The site on this target, a cyclic nucleotide-binding domain-containing protein, poses a mixed chemical problem. Basic side chains sit close to acidic ones, and beside them lies a greasier patch built from a tyrosine, a proline, an alanine and a leucine. A binder has to place charge of the right sign within a short distance of exposed hydrophobic surface, and a residue that suits one neighbour may offend the next. The structures here are computed models, and every verdict on binding likewise derives from a score predicted for the interface, not from a measurement.

Target sequence: MLEPLITHIQKFVPLTLDEQGVLQQYFDYKEIDKKHYLLNEGDTCKAQYFVIEGCLRMYFIKENGVEQIVQFGIDNWWLSDYSSLTLHTPSQFYIQAVQQSKILVLTQDKQEELLDKLPQIERYFRKVYQRAYAAAQMRITFFTDLSGEEKYHHFASRFPDFVQRVPQYMLASYLGFTPEFLSKVRGKKH

Starting binder, a 90-residue minibinder: GKEEIIEKLAKLLKYAIEYFPGSAKKIEKLYKEAKKSIGDLKKFKKAVKKMAGKMWDNMQRQNLDEDIKEKISDIVFDVFDLLREIKEEN

Here is the predicted structure of the unmutated complex.
Amino acid sequence: MLEPLITHIQKFVPLTLDEQGVLQQYFDYKEIDKKHYLLNEGDTCKAQYFVIEGCLRMYFIKENGVEQIVQFGIDNWWLSDYSSLTLHTPSQFYIQAVQQSKILVLTQDKQEELLDKLPQIERYFRKVYQRAYAAAQMRITFFTDLSGEEKYHHFASRFPDFVQRVPQYMLASYLGFTPEFLSKVRGKKH
Amino acid sequence: GKEEIIEKLAKLLKYAIEYFPGSAKKIEKLYKEAKKSIGDLKKFKKAVKKMAGKMWDNMQRQNLDEDIKEKISDIVFDVFDLLREIKEEN
């Protein structure tokens, strides 16, 4: 069950077979159904989640009651509310499975034990978080510079399977589109 | 065509009656306006967009089951797709 994570880690740092065996004891494997919640607003976030297969979303509810998606997590991504996790404060977000998903759960307590045991995993997380942060910076640039059509085509070209799997209303929320506009930019040949 | 759009709006109205009782009368009025305007493309499109928009807004503001939200949203997208396909008569 850890093989996808071990493969992902080894893109950044080497692991011996013994070290791969040590990893086994720090993660909980879960299969979760569509709509299952991993985090509810108001709870303190105590874990981060690696997606083996599936899709998670992180969203908050605006004052007008509308859901606003801030992030998705697909295969080989980490997802959590890192502010809540790091600061031990109540989360403003929900984390929910968009479809049936296979995930690995790393609780904060287990993470601290793992990093004491295998310090090279700190380098793995640093590299992963740096890549995630760079992607977030690029998304900010895209939101200030790109038209709605360009934002859509950016995501469709990089994540064609994702665009096809995600409910259209969630995609509209994530991109900040009205239903009419998303229909237009997805436009079908006549 | 316009007839298929009306069928989609009828499905939306059923969802409004069941899940949006506070807005059902307003949504039904827009449905009737769309049917009444079928002979005037400009009025028809306007009424259809208003109804679909109201359904979208209610769906987004209500604490609904995600499967119901997906079903409503898919119909709304179908309506907008069909509206873009309607040809102007010359």
């Amino acid at each position: 069950m850890l093989e996808p994570l071990i493969t992902h880690i080894q893109k950044f740092v080497p692991l011996t077979l013994d070290e791969q065996g040590v990893l086994q004891q720090y993660f909980d494997y879960k299969e979760i159904d569509k709509k299952h919640y991993l985090l509810n607003e108001g709870d303190t976030c105590k874990a981060q989640y690696f997606v083996i297969e599936g899709c998670l979303r992180m969203y908050f509810i605006k004052e007008n009651g509308v859901e606003q998606i801030v992030q998705f997590g697909i295969d080989n991504w980490w997802l959590s509310d890192y502010s809540s996790l790091t600061l031990h404060t109540p989360s403003q977000f929900y984390i929910q499975a968009v479809q049936q998903s296979k995930i690995l759960v790393l609780t904060q307590d287990k993470q601290e034990e793992l990093l004491d045991k295998l310090p090279q995993i700190e380098r793995y997380f640093r590299k992963v978080y740096q890549r995630a942060y760079a992607a977030a910076q690029m998304r900010i640039t895209f939101f200030t510079d790109l038209s709605g059509e360009e934002k859509y085509h950016h995501f469709a070209s990089r994540f064609p399977d994702f665009v096809q799997r995600v409910p259209q209303y969630m995609l509209a929320s994530y991109l900040g589109f009205t239903p009419e506009f998303l229909s237009k930019v997805r436009g079908k040949k006549h | 065509g316009k007839e298929e759009i009306i069928e989609k709006l009828a499905k939306l109205l059923k969802y409004a009656i069941e899940y949006f009782p506070g807005s059902a009368k307003k949504i039904e009025k827009l449905y009737k306006e769309a049917k009444k305007s079928i002979g005037d493309l400009k009025k028809f499109k306007k009424a259809v967009k208003k109804m679909a928009g109201k359904m979208w807004d209610n769906m987004q503001r209500q604490n609904l089951d995600e499967d119901i939200k997906e079903k409503i949203s898919d119909i709304v997208f179908d309506v907008f797709d069909l509206l873009r396909e309607i040809k102007e008569e010359n």

The starting binder meets the target through its third and fourth helices and the loop between them. Near that loop, binder D65, D67 and E70 form salt bridges with target K34 and K35, while binder K69 pairs with target E67. Further along, binder W56, V76, F77 and F80 cover target Y169, P179 and L182, and binder K49 pairs with target E180. The starting binder is the first reference; a candidate replaces it only when predicted to bind better.

The first candidate carries Q60V, on helix 3, where binder Q60 rests against target V66. Binding of the binder after Q60V is predicted to be on par with that of the reference, which stays unchanged. V60 makes only slight contact with target G65 and V66. Exchanging a polar side chain for a smaller greasy one probably matters little at such a lightly used spot.

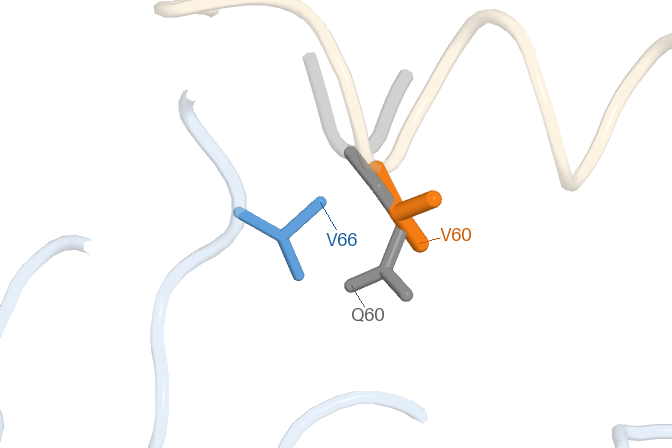
Close-up of Q60V, with the old side chain in gray, the new one in orange and target residue V66 in blue. In every panel, a dashed line is a polar contact in that particular model; the description keeps to bonds found in a majority of the models.

The next candidate carries S73W, on helix 4, where the small binder S73 sits against target Y169. Carrying S73W, the binder is predicted to form an interaction with the target that is weaker than that of the reference, so the swap is dropped. W73 itself reaches target Q168, Y169, A172, P179 and L182, but binder W56 loses Y169 and A172, and binder E70 loses its salt bridge with K34. The likely reason is bulk: the large side chain gains contacts at its neighbours' expense.

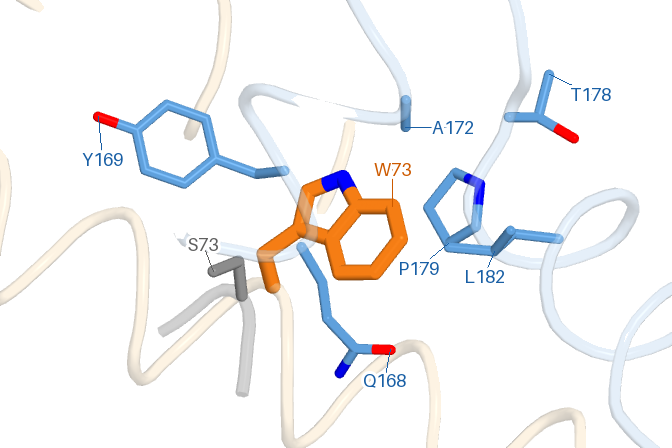
Close-up of S73W, drawn with target residues Q168, Y169, A172, T178, P179 and L182.

Another candidate carries W56Y, on helix 3, where binder W56 covers target Y169, A172 and P179. The swap modelled in this case appears to enhance predicted binding to the target, and Y56 enters the reference. Y56 keeps Y169 and P179 but gives up A172. The contact list shows no gain that would explain the improvement; a smaller, more polar aromatic ring may simply suit this spot better.

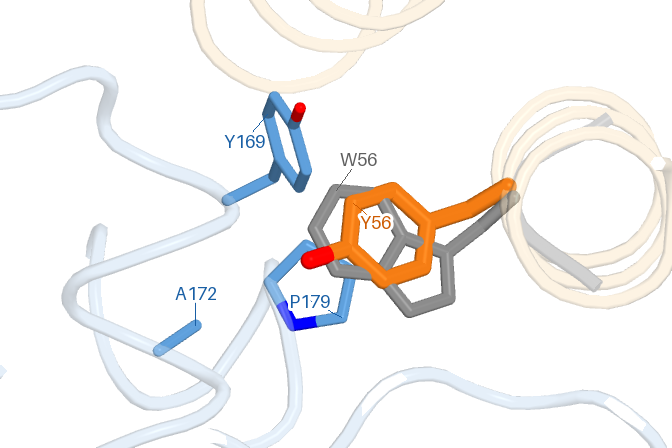
Close-up of W56Y, drawn with target residues Y169, A172 and P179.

The following candidate carries K69E, on helix 4, where binder K69 forms a salt bridge with target E67 and lies against target Y169. Binding of the binder after K69E is predicted to be far worse than that of the reference, which is kept. E69 still touches Y169 and hydrogen-bonds to it, but the salt bridge is gone. An acid near the acidic E67 most likely turns attraction into repulsion.

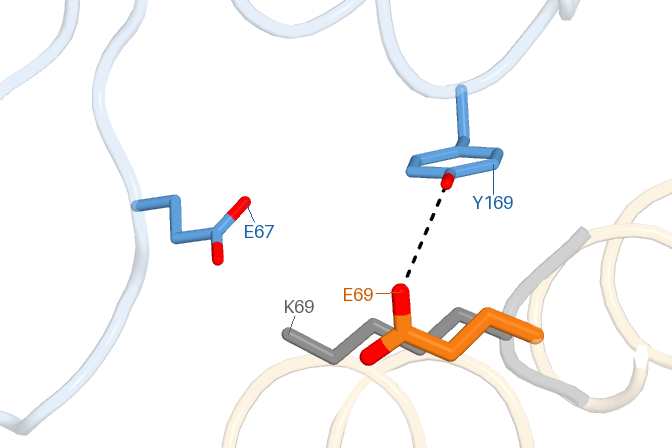
Close-up of K69E, drawn with target residues E67 and Y169.

The next candidate carries F80V, on helix 4, where binder F80 lies over target P179 and E180. Carrying F80V, the binder is predicted to form an interaction with the target that is far weaker than that of the reference, and F80 stays. V80 retains E180 but loses P179, and binder K49 no longer lies against E180, though its salt bridge remains. The smaller side chain probably leaves this patch poorly covered.

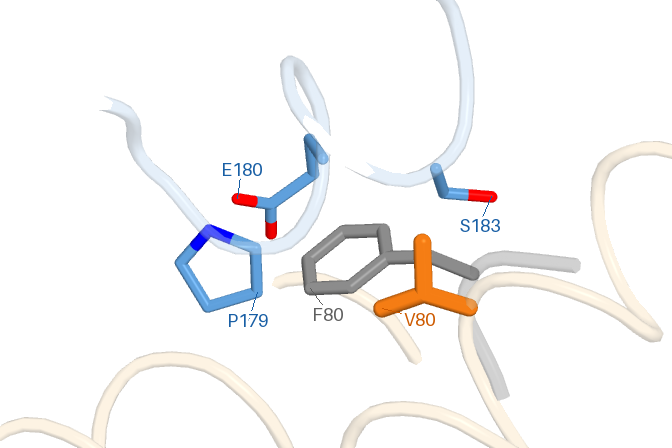
Close-up of F80V, drawn with target residues P179, E180 and S183.

Another candidate carries F80I at the same position, again replacing the phenylalanine that touches target P179 and E180. The swap modelled here appears to impair predicted binding to the target severely, and F80 is again retained. I80 still touches both residues, so its own contacts do not explain the drop. Elsewhere, binder K49 loses its salt bridge with E180 and binder E66 its hydrogen bond to target Q96. Like valine, isoleucine lacks the aromatic ring, which may be what the site misses.

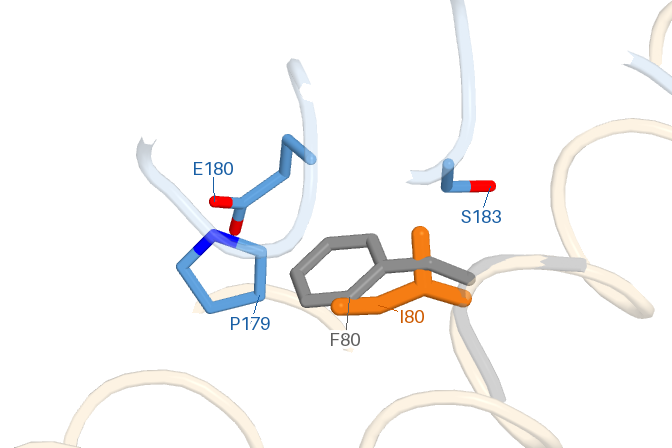
Close-up of F80I, drawn with target residues P179, E180 and S183.

The following candidate joins three swaps, Q60R/E66N/E70R. In the reference, binder Q60 touches target V66; binder E66 forms a salt bridge with target R57 and a hydrogen bond to Q96, though it sits near the like-charged E67; and binder E70 pairs with target K34 and rests on P167. Binding of the binder after Q60R/E66N/E70R is predicted to be far worse than that of the reference, which stands. The model does not settle on a reliable arrangement, so no new contacts can be read. Replacing two acids near basic target residues may contribute, but the three swaps cannot be separated.

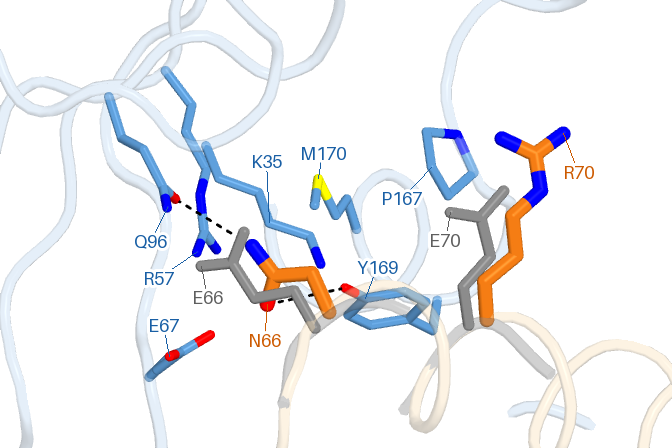
Close-up of E66N and E70R, drawn with target residues K35, R57, E67, Q96, P167, Y169 and M170.

The next candidate carries E66L alone, removing the same helix 4 glutamate with its salt bridge to target R57, its hydrogen bond to Q96 and its unfavourable closeness to E67. Carrying E66L, the binder is predicted to form an interaction with the target that matches that of the reference, which is unchanged. L66 lies against target K34, K35, V98 and M170. Greasy contact probably makes up for the lost polar ones.

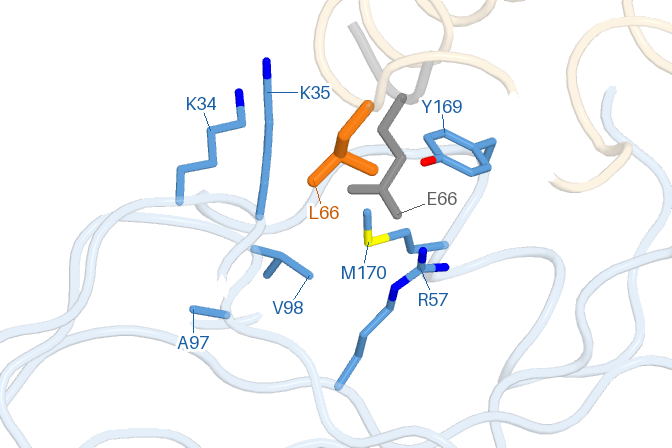
Close-up of E66L, drawn with target residues K34, K35, R57, A97, V98, Y169 and M170.

Another candidate joins G53N/K71E/R84F. Binder G53 and K71 have no steady contact with the target; binder R84, on helix 4, hydrogen-bonds to the side chain and backbone of target S183 and lies along S183 and K184. The combination modelled here appears to enhance predicted binding to the target, and all three swaps enter the reference. F84 covers E180, S183 and K184, N53 grazes P179, and E71 still touches nothing. Added greasy surface at 84 may help, but nothing here isolates it from the other two.

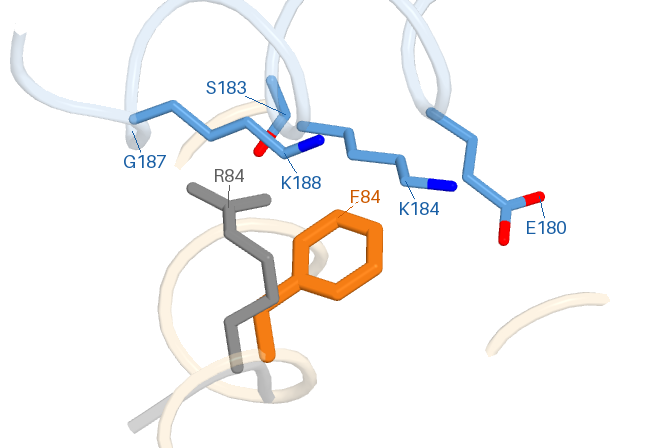
Close-up of R84F, drawn with target residues E180, S183, K184, G187 and K188.

The following candidate carries E70L, on helix 4, where binder E70 forms a salt bridge with target K34 and lies against P167. Binding of the binder after E70L is predicted to be on par with that of the reference, which keeps E70. L70 holds on to P167 but loses the salt bridge. Binder F77 gains Y169 while binder M59 loses it, so small gains and losses plausibly cancel.

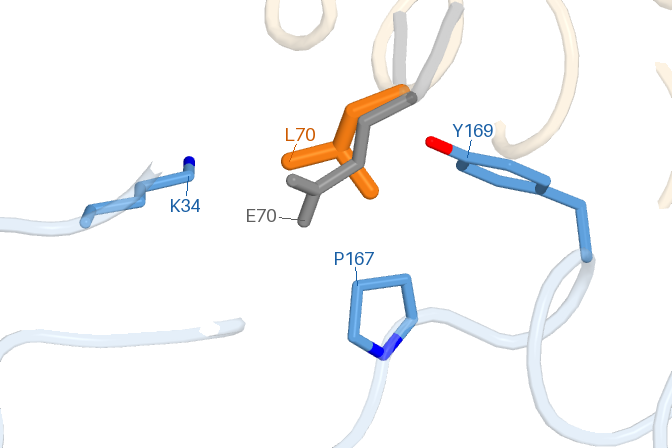
Close-up of E70L, drawn with target residues K34, P167 and Y169.

The next candidate carries F84L, at the helix 4 position where binder F84 covers target E180, S183 and K184. Carrying F84L, the binder is predicted to form an interaction with the target that matches that of the reference, and F84 remains. L84 makes only light contact with S183 and K184. Both side chains are hydrophobic, which may be enough here; the aromatic ring does not appear essential.

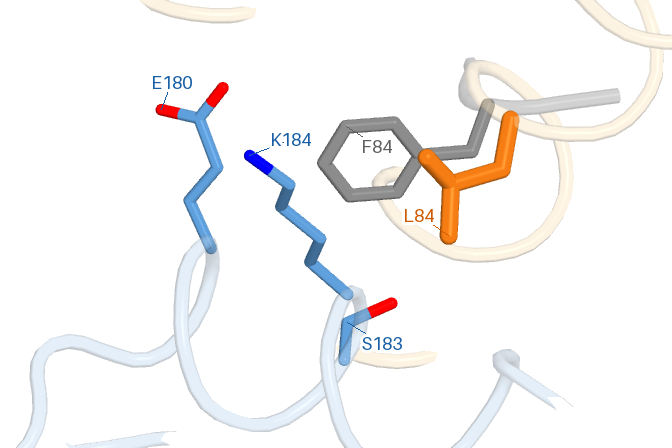
Close-up of F84L, drawn with target residues E180, S183 and K184.

Another candidate carries D67W, on helix 4, where binder D67 forms salt bridges with target K34 and K35. The swap modelled in this case appears to impair predicted binding to the target, and D67 is kept. W67 merely brushes K35, and the neighbouring binder D65 loses its own salt bridge with K35. Two lysines are probably better answered by a negative charge than by a neutral ring.

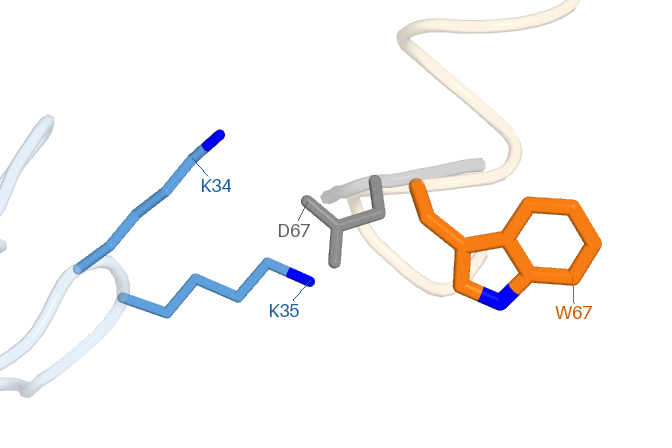
Close-up of D67W, drawn with target residues K34 and K35.

The following candidate carries E66R, on helix 4. In the current reference, binder E66 pairs with target R57, lies against K35, hydrogen-bonds to Y169 and sits near the like-charged E67. Binding of the binder after E66R is predicted to be better than that of the reference, and R66 is carried forward. R66 lies against target K34, K35, Q96, V98 and M170, and its side chain hydrogen-bonds to Q96 and to the backbone of A97 and V98. This long, polar side chain probably gains enough there to outweigh its closeness to the like-charged K34 and R57.

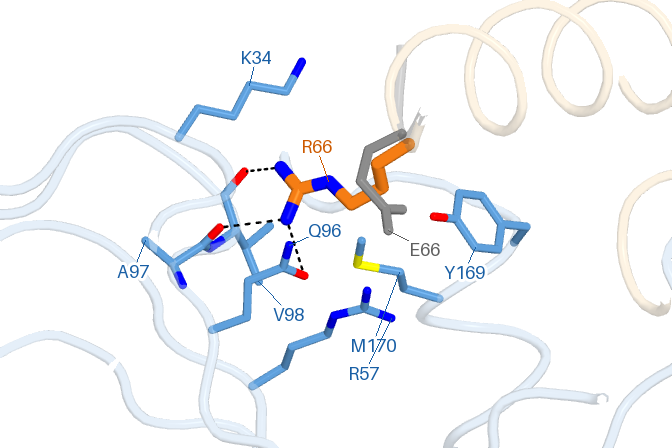
Close-up of E66R, drawn with target residues K34, R57, Q96, A97, V98, Y169 and M170.

The next candidate carries K42E, on helix 3, where binder K42 has no steady contact with the target. Carrying K42E, the binder is predicted to form an interaction with the target that matches that of the reference, which is unchanged. E42 touches nothing either, so even a reversed charge has little to act on.

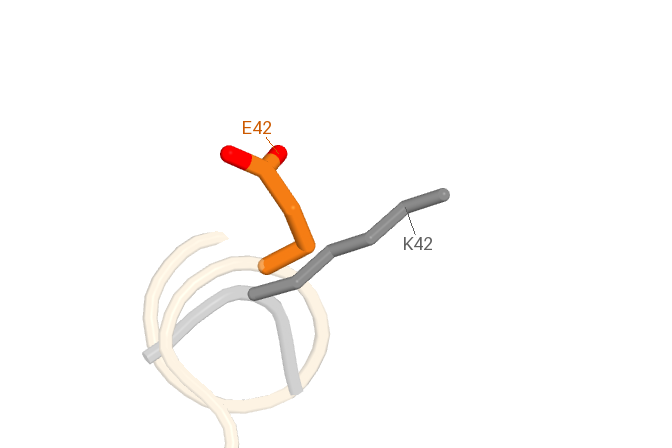
Close-up of K42E, with no target residue near enough to be drawn.

Another candidate carries G22N, in a binder loop where G22 makes no steady contact with the target. The swap modelled here appears to leave predicted binding to the target unaffected, and G22 stays. N22 is equally out of contact, which fits the neutral result.

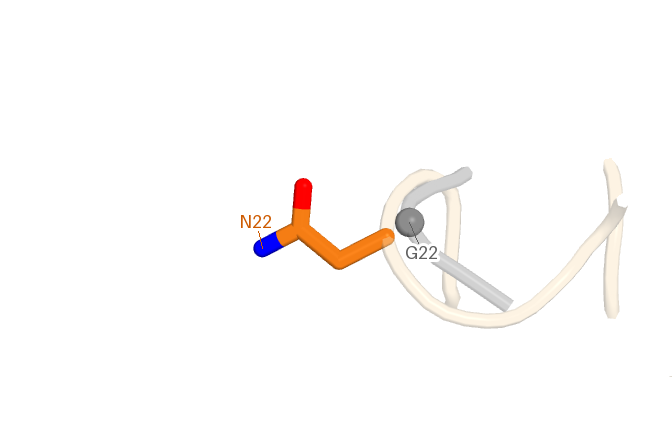
Close-up of G22N, with no target residue near enough to be drawn.

The following candidate joins R66V/V76W/F80R, all on helix 4. Binder R66 has the contacts and hydrogen bonds just gained around target Q96, A97 and V98; binder V76 touches target P179; binder F80 covers P179 and E180. Binding of the binder after R66V/V76W/F80R is predicted to be far worse than that of the reference, which stands. V66 keeps only K35, W76 spreads over P179, E180 and S183, and R80 makes only faint contact with E180 and S183. Binder K49 also loses E180. The lost polar contacts at 66 and lost aromatic cover at 80 are both plausible causes, but the swaps were not separated.

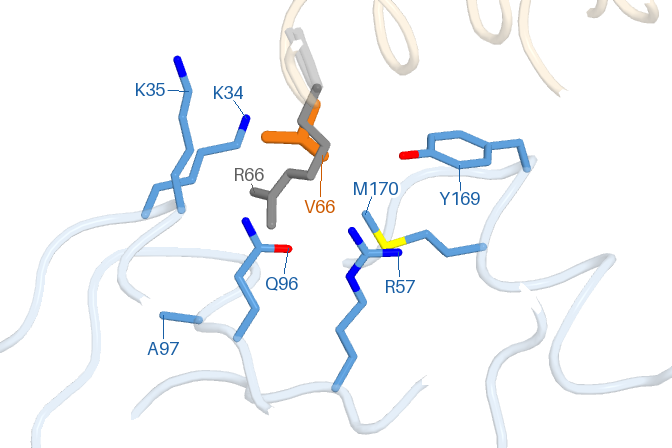
Close-up of R66V, drawn with target residues K34, K35, R57, Q96, A97, Y169 and M170.

The next candidate joins R61F/R66H/F84Y. Binder R61, on helix 3, lightly touches target N64 and V66; binder R66 has its broad set of contacts; and binder F84 covers target E180, S183 and K184. Carrying R61F/R66H/F84Y, the binder is predicted to form an interaction with the target that is far weaker than that of the reference, and none of the three is kept. F61 lies against N64 and V66, H66 retains K35 and a hydrogen bond to Q96, and Y84 retains only K184. The binder also shifts on the target. The shorter histidine may reach less than arginine, but blame cannot be assigned to one swap.

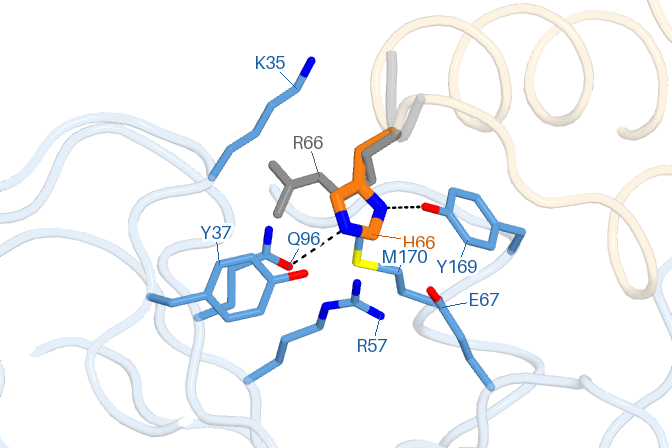
Close-up of R66H, drawn with target residues K35, Y37, R57, E67, Q96, Y169 and M170.

Another candidate carries K32L, on helix 2, where binder K32 has no steady contact with the target. The swap modelled in this case appears to leave predicted binding to the target unaffected, and K32 stays. L32 makes no contact either, so losing the charge probably matters little to the interface.

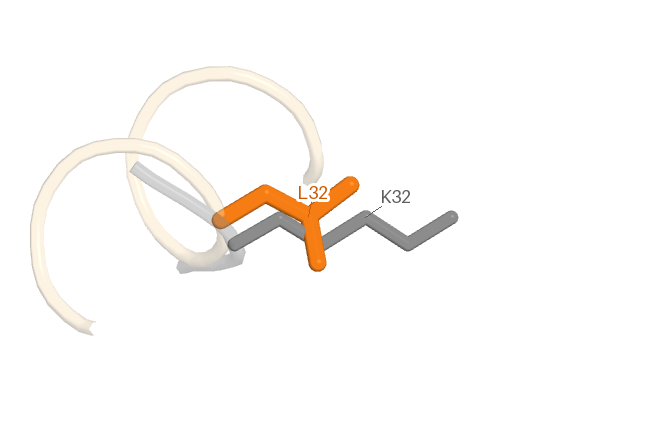
Close-up of K32L, with no target residue near enough to be drawn.

The best design overall is therefore the reference that took on E66R. It differs from the starting binder by G53N, W56Y, E66R, K71E and R84F, and is predicted to bind far better.

Final binder: GKEEIIEKLAKLLKYAIEYFPGSAKKIEKLYKEAKKSIGDLKKFKKAVKKMANKMYDNMQRQNLDRDIKEEISDIVFDVFDLLFEIKEEN

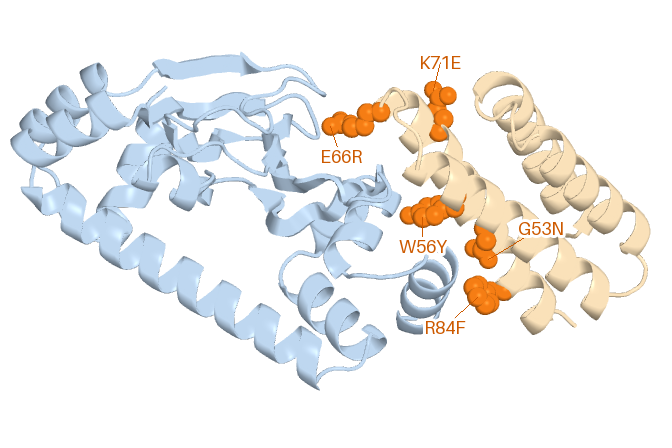
The whole final complex, with the target in pale blue, the binder in pale orange and the side chains that differ from the start shown as orange spheres.

Taken together, the predictions favor a binder that matches this site's charges one by one and keeps its greasy patch covered. Around target K34 and K35 they favor acids, with D67 the tested case and D65 beside it. Near target E67 they favor a base at 69, and an acid there is to be avoided. At 66, arginine does best, reaching Q96 and the backbone of A97 and V98; leucine merely equalled the earlier glutamate. Over P179 and E180 they favor phenylalanine at 80, since valine and isoleucine both cost heavily. Tyrosine is preferred to tryptophan at 56, and a small residue to tryptophan at 73. Position 84 accepts phenylalanine or leucine, though the gain that arrived with F84 was shared with two other swaps. Positions 60 and 70 look tolerant of a single greasy replacement, while arginine at either was tried only in a combination that failed in prediction. Binder K49, V76 and F77 also line the interface, facing E180, P179 and the Q168 to L182 patch, but no single swap tests them. Swaps at 22, 32 and 42, away from the target, are expected to change little.